Substitutions in a minibinder against a Clostridium FMN reductase-like protein

The starting design was a 64-residue minibinder modelled against an NADPH-dependent FMN reductase-like domain-containing protein from Clostridium. All structures and binding outcomes here are predictions drawn from modelled interfaces, not measurements.

Target sequence: MKVLGIMGSPRLNGNSSTLLKKVLEGAKDNGAVTNSISVSNLDIKGCINCDACKRLGKCVIKDDMQNIYDMINDADIVVFSSPNYMGGIQGKLKCVMDRLYAYMKEGLDKSFDKEKKVALIVTQNAPEETSSCYEAFNHLRYVLNVTFEGNSEVPCKFLLGGGLVTRDSAGSNKELMNKAYSMGKELVQGV

Starting binder sequence: MTKEEAARYFLGPDVENMKVELIPRLGAENEKNIIRVYLRIEHDGGTYWVAARYDLKTKEVILD

Predicted complex (target, then binder):
């Protein structure tokens, strides 16, 4: 079983990347091969709505997104991580999300011959109890779930780490690290 | 900087037992000796890909 982490943060020791690494550790300890990529410094353009992918079965924009398509195609499980920037995911990761349109078939038909599992991790300085945090990502979670798992009825698995005021905060939060580890285990085991 | 020093920038200064590889990536640079690369970092059973640039003349990694 192959697990791909896609990180919006450029640093592997930041809060969102730390949680993703712990998810990957949980997956690896349960028999997965893990891989991850940071996208913030990549040359990834947004989708230009040219629809060439509908004819050709792939996006025609020749940038760093092409390697990400290859990594996604090879994965059984994809986990996205991002800091919360202004109520959304990191901007370059948003470009990646828009380019997933290349996987969409006519009328929300299945994107893959075999369904892939998907999860989203978001970290923020603000406490989790602010009601808008879950609402801000809810629509994206549904889009990810239909894209990867082929099910529009439920949102994808989600981990929100709030109150992380320093770069090292996630690694020191034992409860949050345990949740991330368990997410990785459950993704591999099918729970 | 060396590829190992660049990997420690992303993983942290105290990390040991890394394998670091430079993999060419798409795109052109204006400087003829500068190429775009991934740092492919293997550490503690994980593989990590991060973007960088590489100077073919000085043999140094350039971080953005």

The binder's third strand paired with a target strand, its T47 and W49 forming backbone hydrogen bonds to target S36 and S38. W49 also lay against target I37 and M71, while binder F10, L11, Y48 and V50 gathered around target loop residue L12. Binder R25 and R36 formed salt bridges with target D64 and D43, respectively. Each variant was made from and compared with the template, the best design up to that point.

The first variant, G12E, ranked about the same as the starting design and was not kept. Neither glycine nor glutamate at this binder loop position made a lasting contact with the target, so the added charge apparently had little to act on.

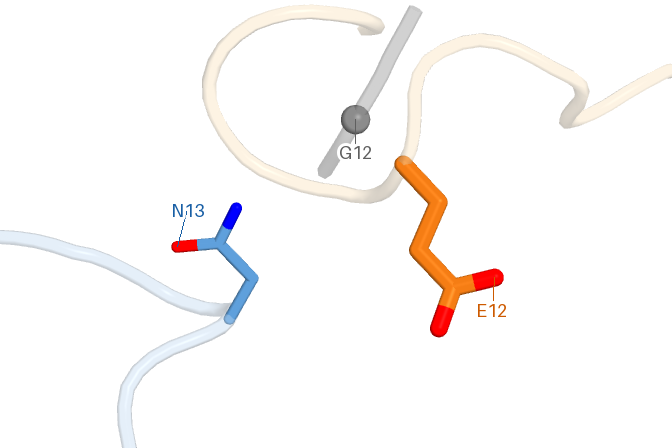
G12E near target N13, with the old side chain in gray, the new one in orange and the target in blue. Only one of the repeated predictions is pictured each time, with dashes for its possible hydrogen bonds; the text goes by what most predictions agree on, which may be fewer bonds.

With V50Y, in the third strand, predicted binding was far stronger. Valine had rested on target L12, whereas tyrosine reached target strand residues M7 and S38, suggesting that the larger ring filled space valine could not. Elsewhere, binder L26 met target D63 and Q66, and binder Y38 moved its hydrogen bond from target N67 to D64. This variant became the template.

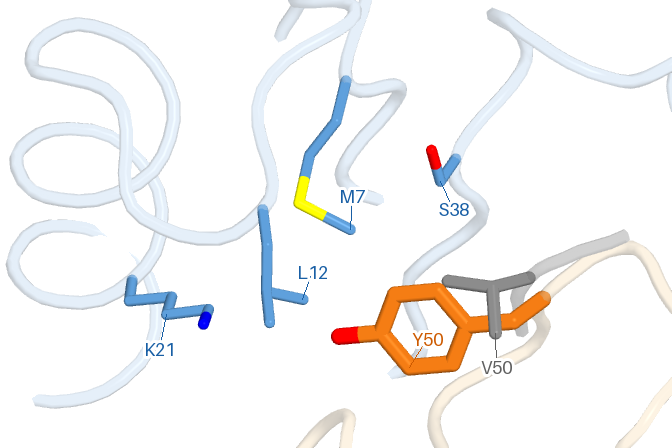
V50Y with target M7, L12, K21 and S38.

F10I, in the first helix, ranked far lower and was discarded. Isoleucine lay against target L12 just as phenylalanine had, although binder Y9 left that leucine and Y50 moved onto it. A beta-branched side chain may fit this helix poorly, but the contacts did not explain so large a loss.

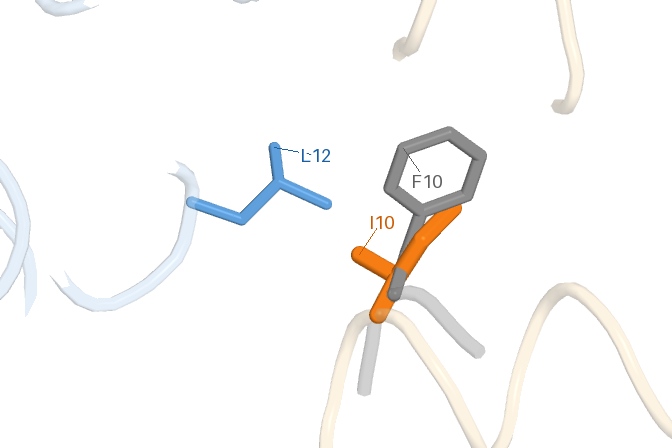
F10I beside target L12.

The predicted effect of Y50K was strongly negative. Where the ring had been seated on target M7 and S38, lysine only grazed target P10, S38, S40 and N41. A flexible, charged chain was probably a poor replacement for a broad aromatic face next to methionine, and the template kept its tyrosine.

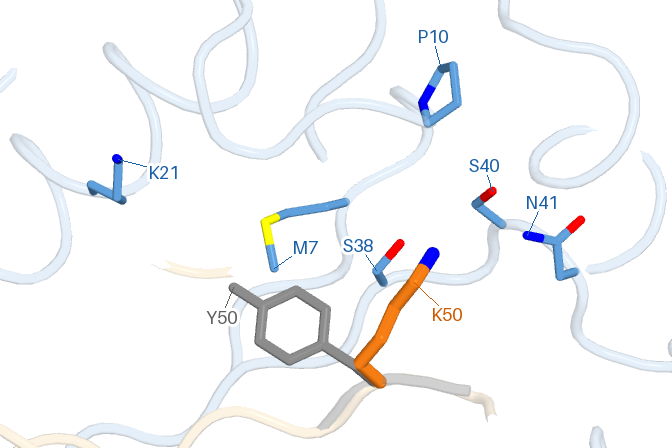
Y50K with target M7, P10, K21, S38, S40 and N41.

A variant combining Y9R, R25M and R36F ranked far worse. In the template, Y9 had touched target L12, and the arginines had paired with target D64 and D43. The variant could not be placed reliably on the target. Losing the positive charges opposite this acidic patch is a plausible cause, but it cannot be separated from the change at position 9.

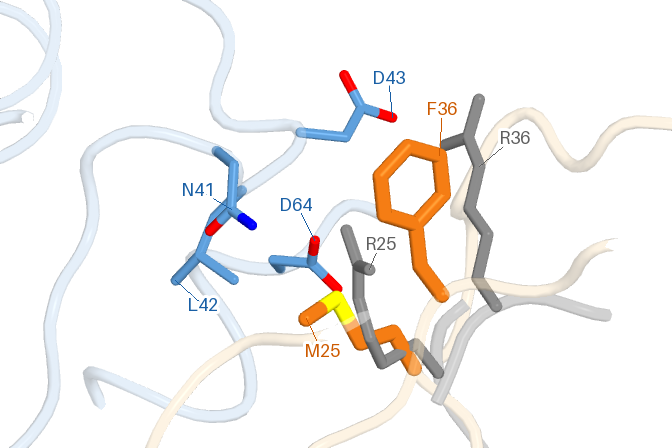
R25M and R36F with target N41, L42, D43 and D64.

Y9F, R25V and A51L together also made predicted binding far weaker, and again no dependable binding geometry emerged. Valine could not preserve the salt bridge to target D64, and leucine may have been too bulky where A51 had fitted against target N41 and L42. No single substitution could be blamed, and none was retained.

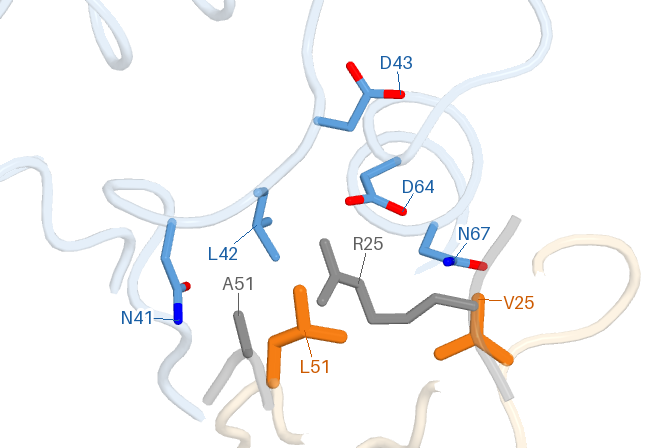
A51L and R25V with target N41, L42, D43, D64 and N67.

G46L, in the third strand, ranked higher. Glycine had only brushed target T34, while leucine settled against T34 and against K21, L24 and K28 of a target helix. The likely benefit was nonpolar packing, since the long carbon stems of lysines can join a leucine in forming a hydrophobic surface. The binder's first helix also exchanged some packing on target L12 for hydrogen bonds, from Y9 to target R11 and between the backbones of F10 and target L12. The template now carried V50Y and G46L.

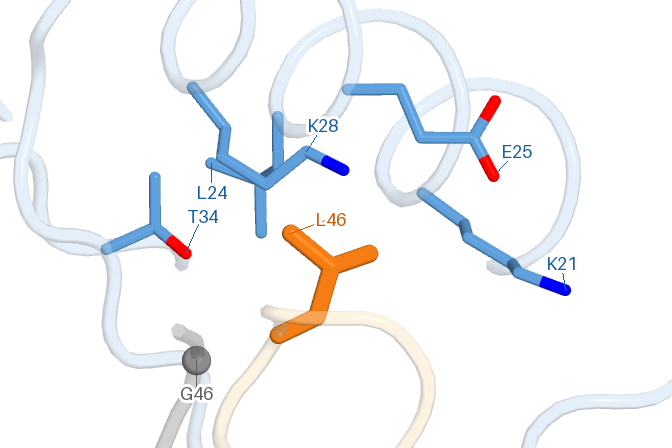
G46L with target K21, L24, E25, K28 and T34.

Predicted binding was weaker with Y9Q, which was set aside. Tyrosine had both lain along target R11 and hydrogen-bonded to it, whereas glutamine found no stable partner. The hydrogen bonds from binder F10 and Y50 to the backbone of target L12 disappeared too, so the ring may have helped to hold this whole loop against the binder.

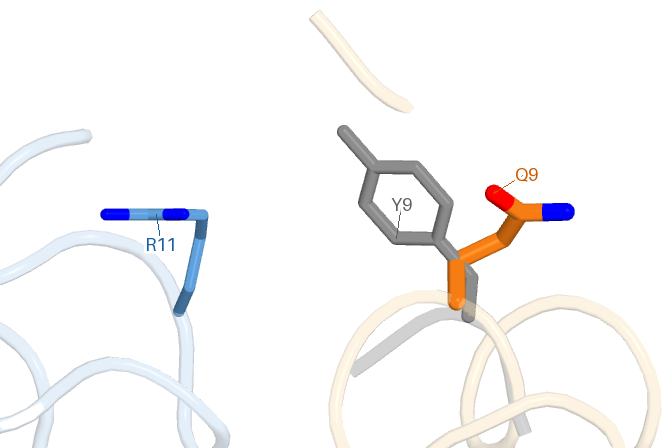
Y9Q beside target R11.

The combination of F10D, D44L and Y50F ranked far lower. Aspartate 10 gained a salt bridge to target K21 but lacked the backbone hydrogen bond to target L12, and loop residue 44 lost its hydrogen bond to target K28. Phenylalanine 50, having no hydroxyl, gave up tyrosine's bond to the target L12 backbone, and it also left target M7 and R11. The new charge pair apparently could not offset these losses, whose separate costs remained unknown.

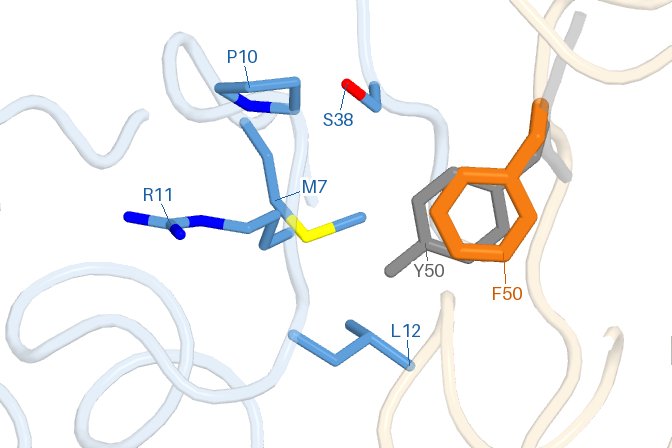
Y50F with target M7, P10, R11, L12 and S38.

Y38F, in the second strand, left predicted binding essentially unchanged. Phenylalanine kept the packing against target I37, L42 and N67 while dropping the hydrogen bond to N67. The hydroxyl therefore seemed dispensable here, and the template stayed as it was.

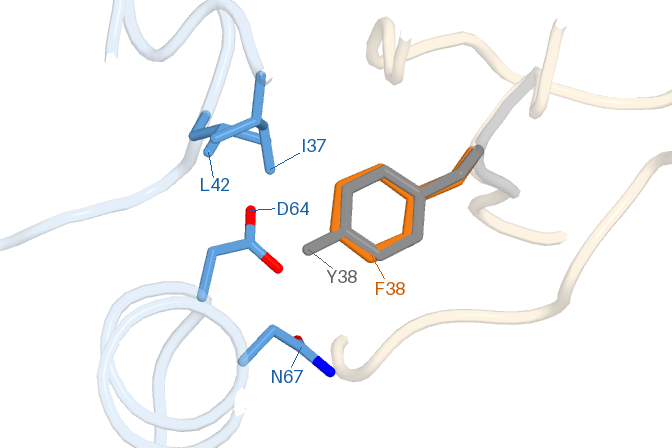
Y38F with target I37, L42, D64 and N67.

When L11R and L26F accompanied Y38F, the variant ranked worse. Binder L11 had rested on target L12, but arginine brought a positive charge close to target K21, and binder Y9 and F10 lost their hydrogen bonds to the target loop. F26 spread over target K62, D63 and Q66, while F38 kept its packing. Since Y38F alone had been neutral, repulsion at position 11 is a reasonable explanation, though L26F could have contributed.

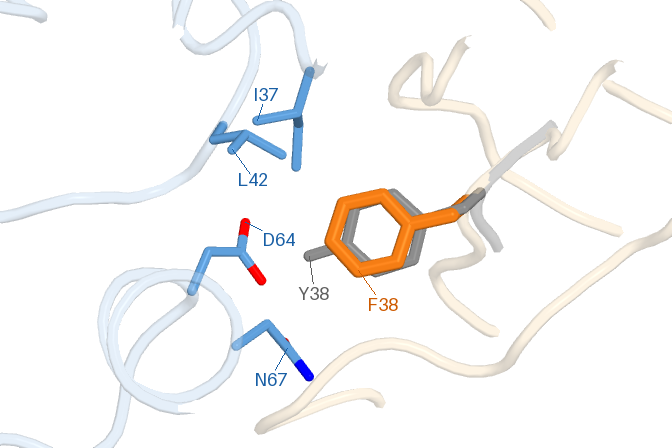
Y38F, one of this variant's substitutions, among target I37, L42, D64 and N67.

F10I was tried again, now on the template containing L46, and its predicted effect was strongly negative. Isoleucine touched target L12 but did not keep phenylalanine's backbone hydrogen bond to it. Binder Y9 also parted from target R11, and binder L11 from target L12. Large losses on both templates suggest that isoleucine disturbed the seating of the first helix.

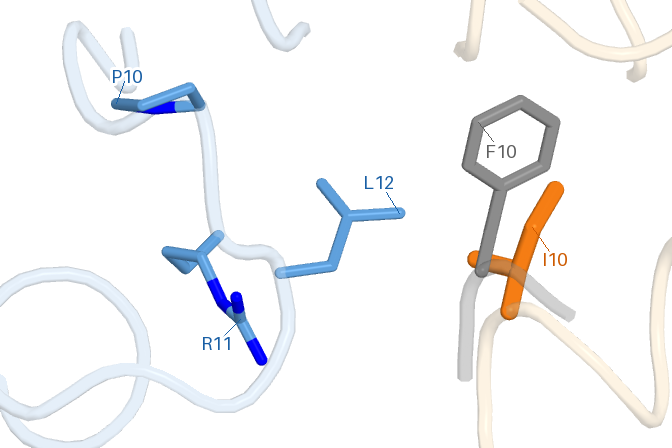
F10I with target P10, R11 and L12.

The loop substitution L26K ranked level with the template and was not adopted. Leucine had contacted target Q66, and lysine added packing on target N67 and a salt bridge to D70 in the same helix. Meanwhile, binder R36 switched from target D43 to D64, and binder Y9 and T47 lost hydrogen bonding to target R11 and S36. Gains and losses may have cancelled, and exposed salt bridges often yield little because water already solvates both charges.

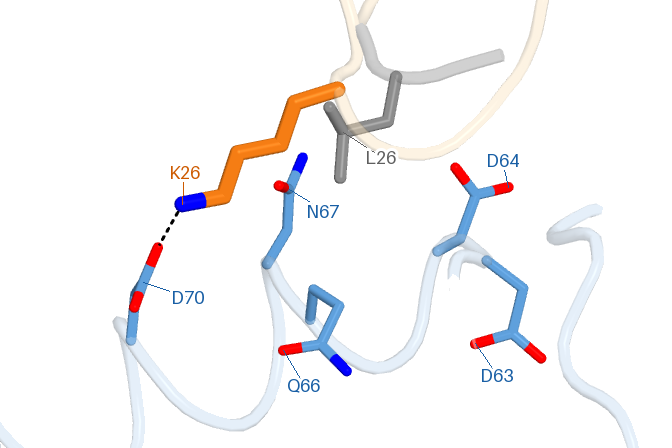
L26K with target D63, D64, Q66, N67 and D70.

Y9Q, F10D and W49T together gave far weaker predicted binding. Threonine 49 preserved the strand pairing and the contact with target I37, but lacked tryptophan's reach to target M71 and its hydrogen bond to target N35. In the helix, Q9 lost target R11 and D10 lost the backbone bond to target L12. Y9Q had already been unfavorable alone, so the share due to W49T was uncertain.

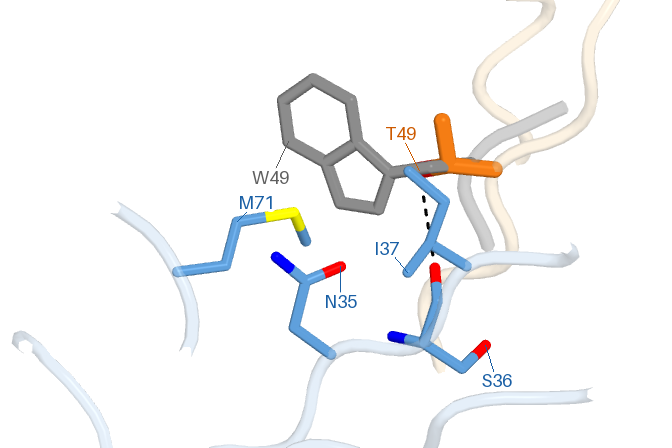
W49T with target N35, S36, I37 and M71.

A variant carrying E31D, T47I and W49L ranked far worse. Binder loop position 31 had no persistent target contact in either form. I47 and L49 maintained the backbone pairing, and leucine still lay against target I37 and M71. Both positions, however, lost target N35, which threonine had touched and tryptophan had hydrogen-bonded. This hints that purely nonpolar side chains suited this stretch poorly, although neither substitution was tested alone.

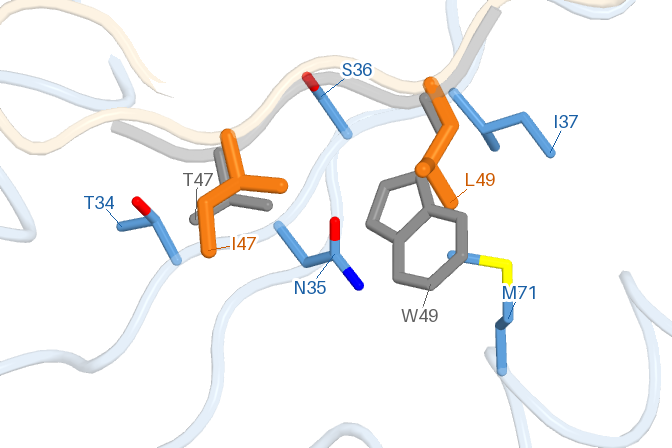
W49L and T47I with target T34, N35, S36, I37 and M71.

The predicted effect of R36E, L46M and Y48F together was negative. Reversing the charge at position 36, in the second strand, removed the salt bridge to target D43. Methionine 46 kept target K21 and L24 and added E25, but left K28 and T34, while F48 stayed on target L12. An acid is a likely mismatch for the target's acidic patch, though the altered packing may also have mattered. The template was retained.

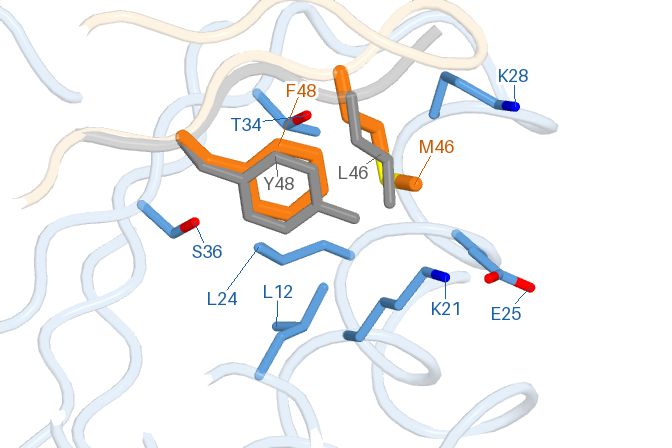
L46M and Y48F with target L12, K21, L24, E25, K28, T34 and S36.

Combining L26K, Y38F and W49H produced a variant that ranked better and became the template. Histidine, which like tryptophan has a ring nitrogen, kept the hydrogen bond to target N35 and the packing on I37 and M71, and added a bond to the backbone of target S36. K26 paired with target D70, F38 preserved the ring's packing, and binder A28 gained a backbone hydrogen bond with target K62. L26K and Y38F had each been neutral, so the gain could have come from histidine or from the substitutions acting together.

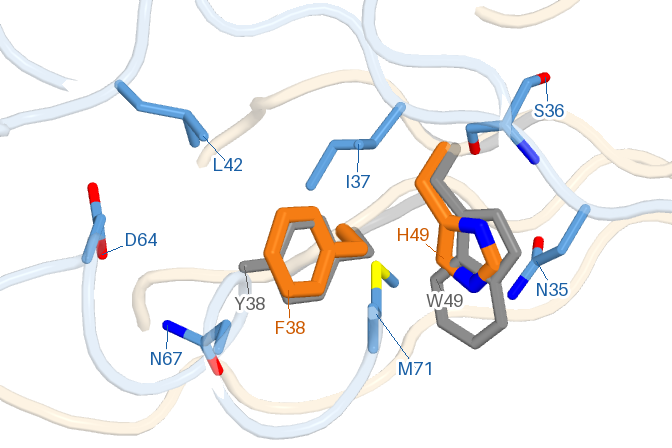
W49H and Y38F with target N35, S36, I37, L42, D64, N67 and M71.

This variant, carrying L26K, Y38F, G46L, W49H and V50Y, was the best overall. It ranked far higher than the starting design, and its interface was predicted with confidence.

Final binder sequence: MTKEEAARYFLGPDVENMKVELIPRKGAENEKNIIRVFLRIEHDGLTYHYAARYDLKTKEVILD

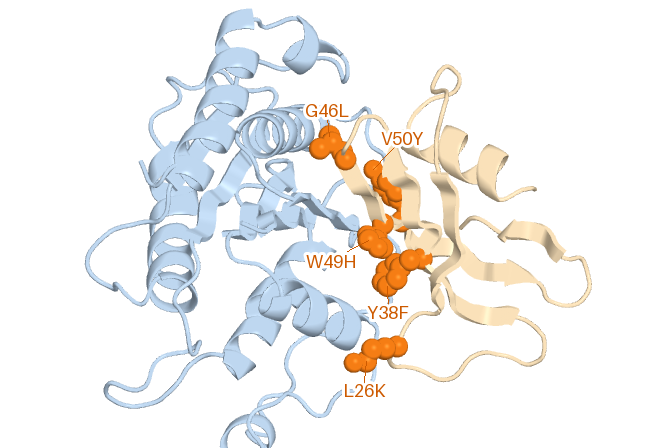
The final complex, with the target in pale blue, the binder in pale orange and side chains that differ from the start as orange spheres.

Against this target, the predictions favored a binder whose third strand paired with target S36 and S38 through positions 47 and 49. Along that strand they favored leucine at 46 against the target helix, and tyrosine at 50 to reach target M7 and the L12 backbone. At 49, the better designs had a ring able to hydrogen-bond to target N35 while covering I37 and M71. In the first helix, the preferred residues were aromatic at 9 and 10 and, less certainly, leucine at 11, all facing the target's R11 and L12 loop.

Opposite the target's acidic patch, the best design kept arginines at 25 and 36, although these were changed only in combinations. Position 38 accepted tyrosine or phenylalanine, and position 26 leucine or lysine. The clearest things to avoid were glutamine at 9, isoleucine at 10 and lysine at 50. More tentatively, the predictions disfavored a positive charge near target K21, removal of the arginines, and side chains that abandoned target N35.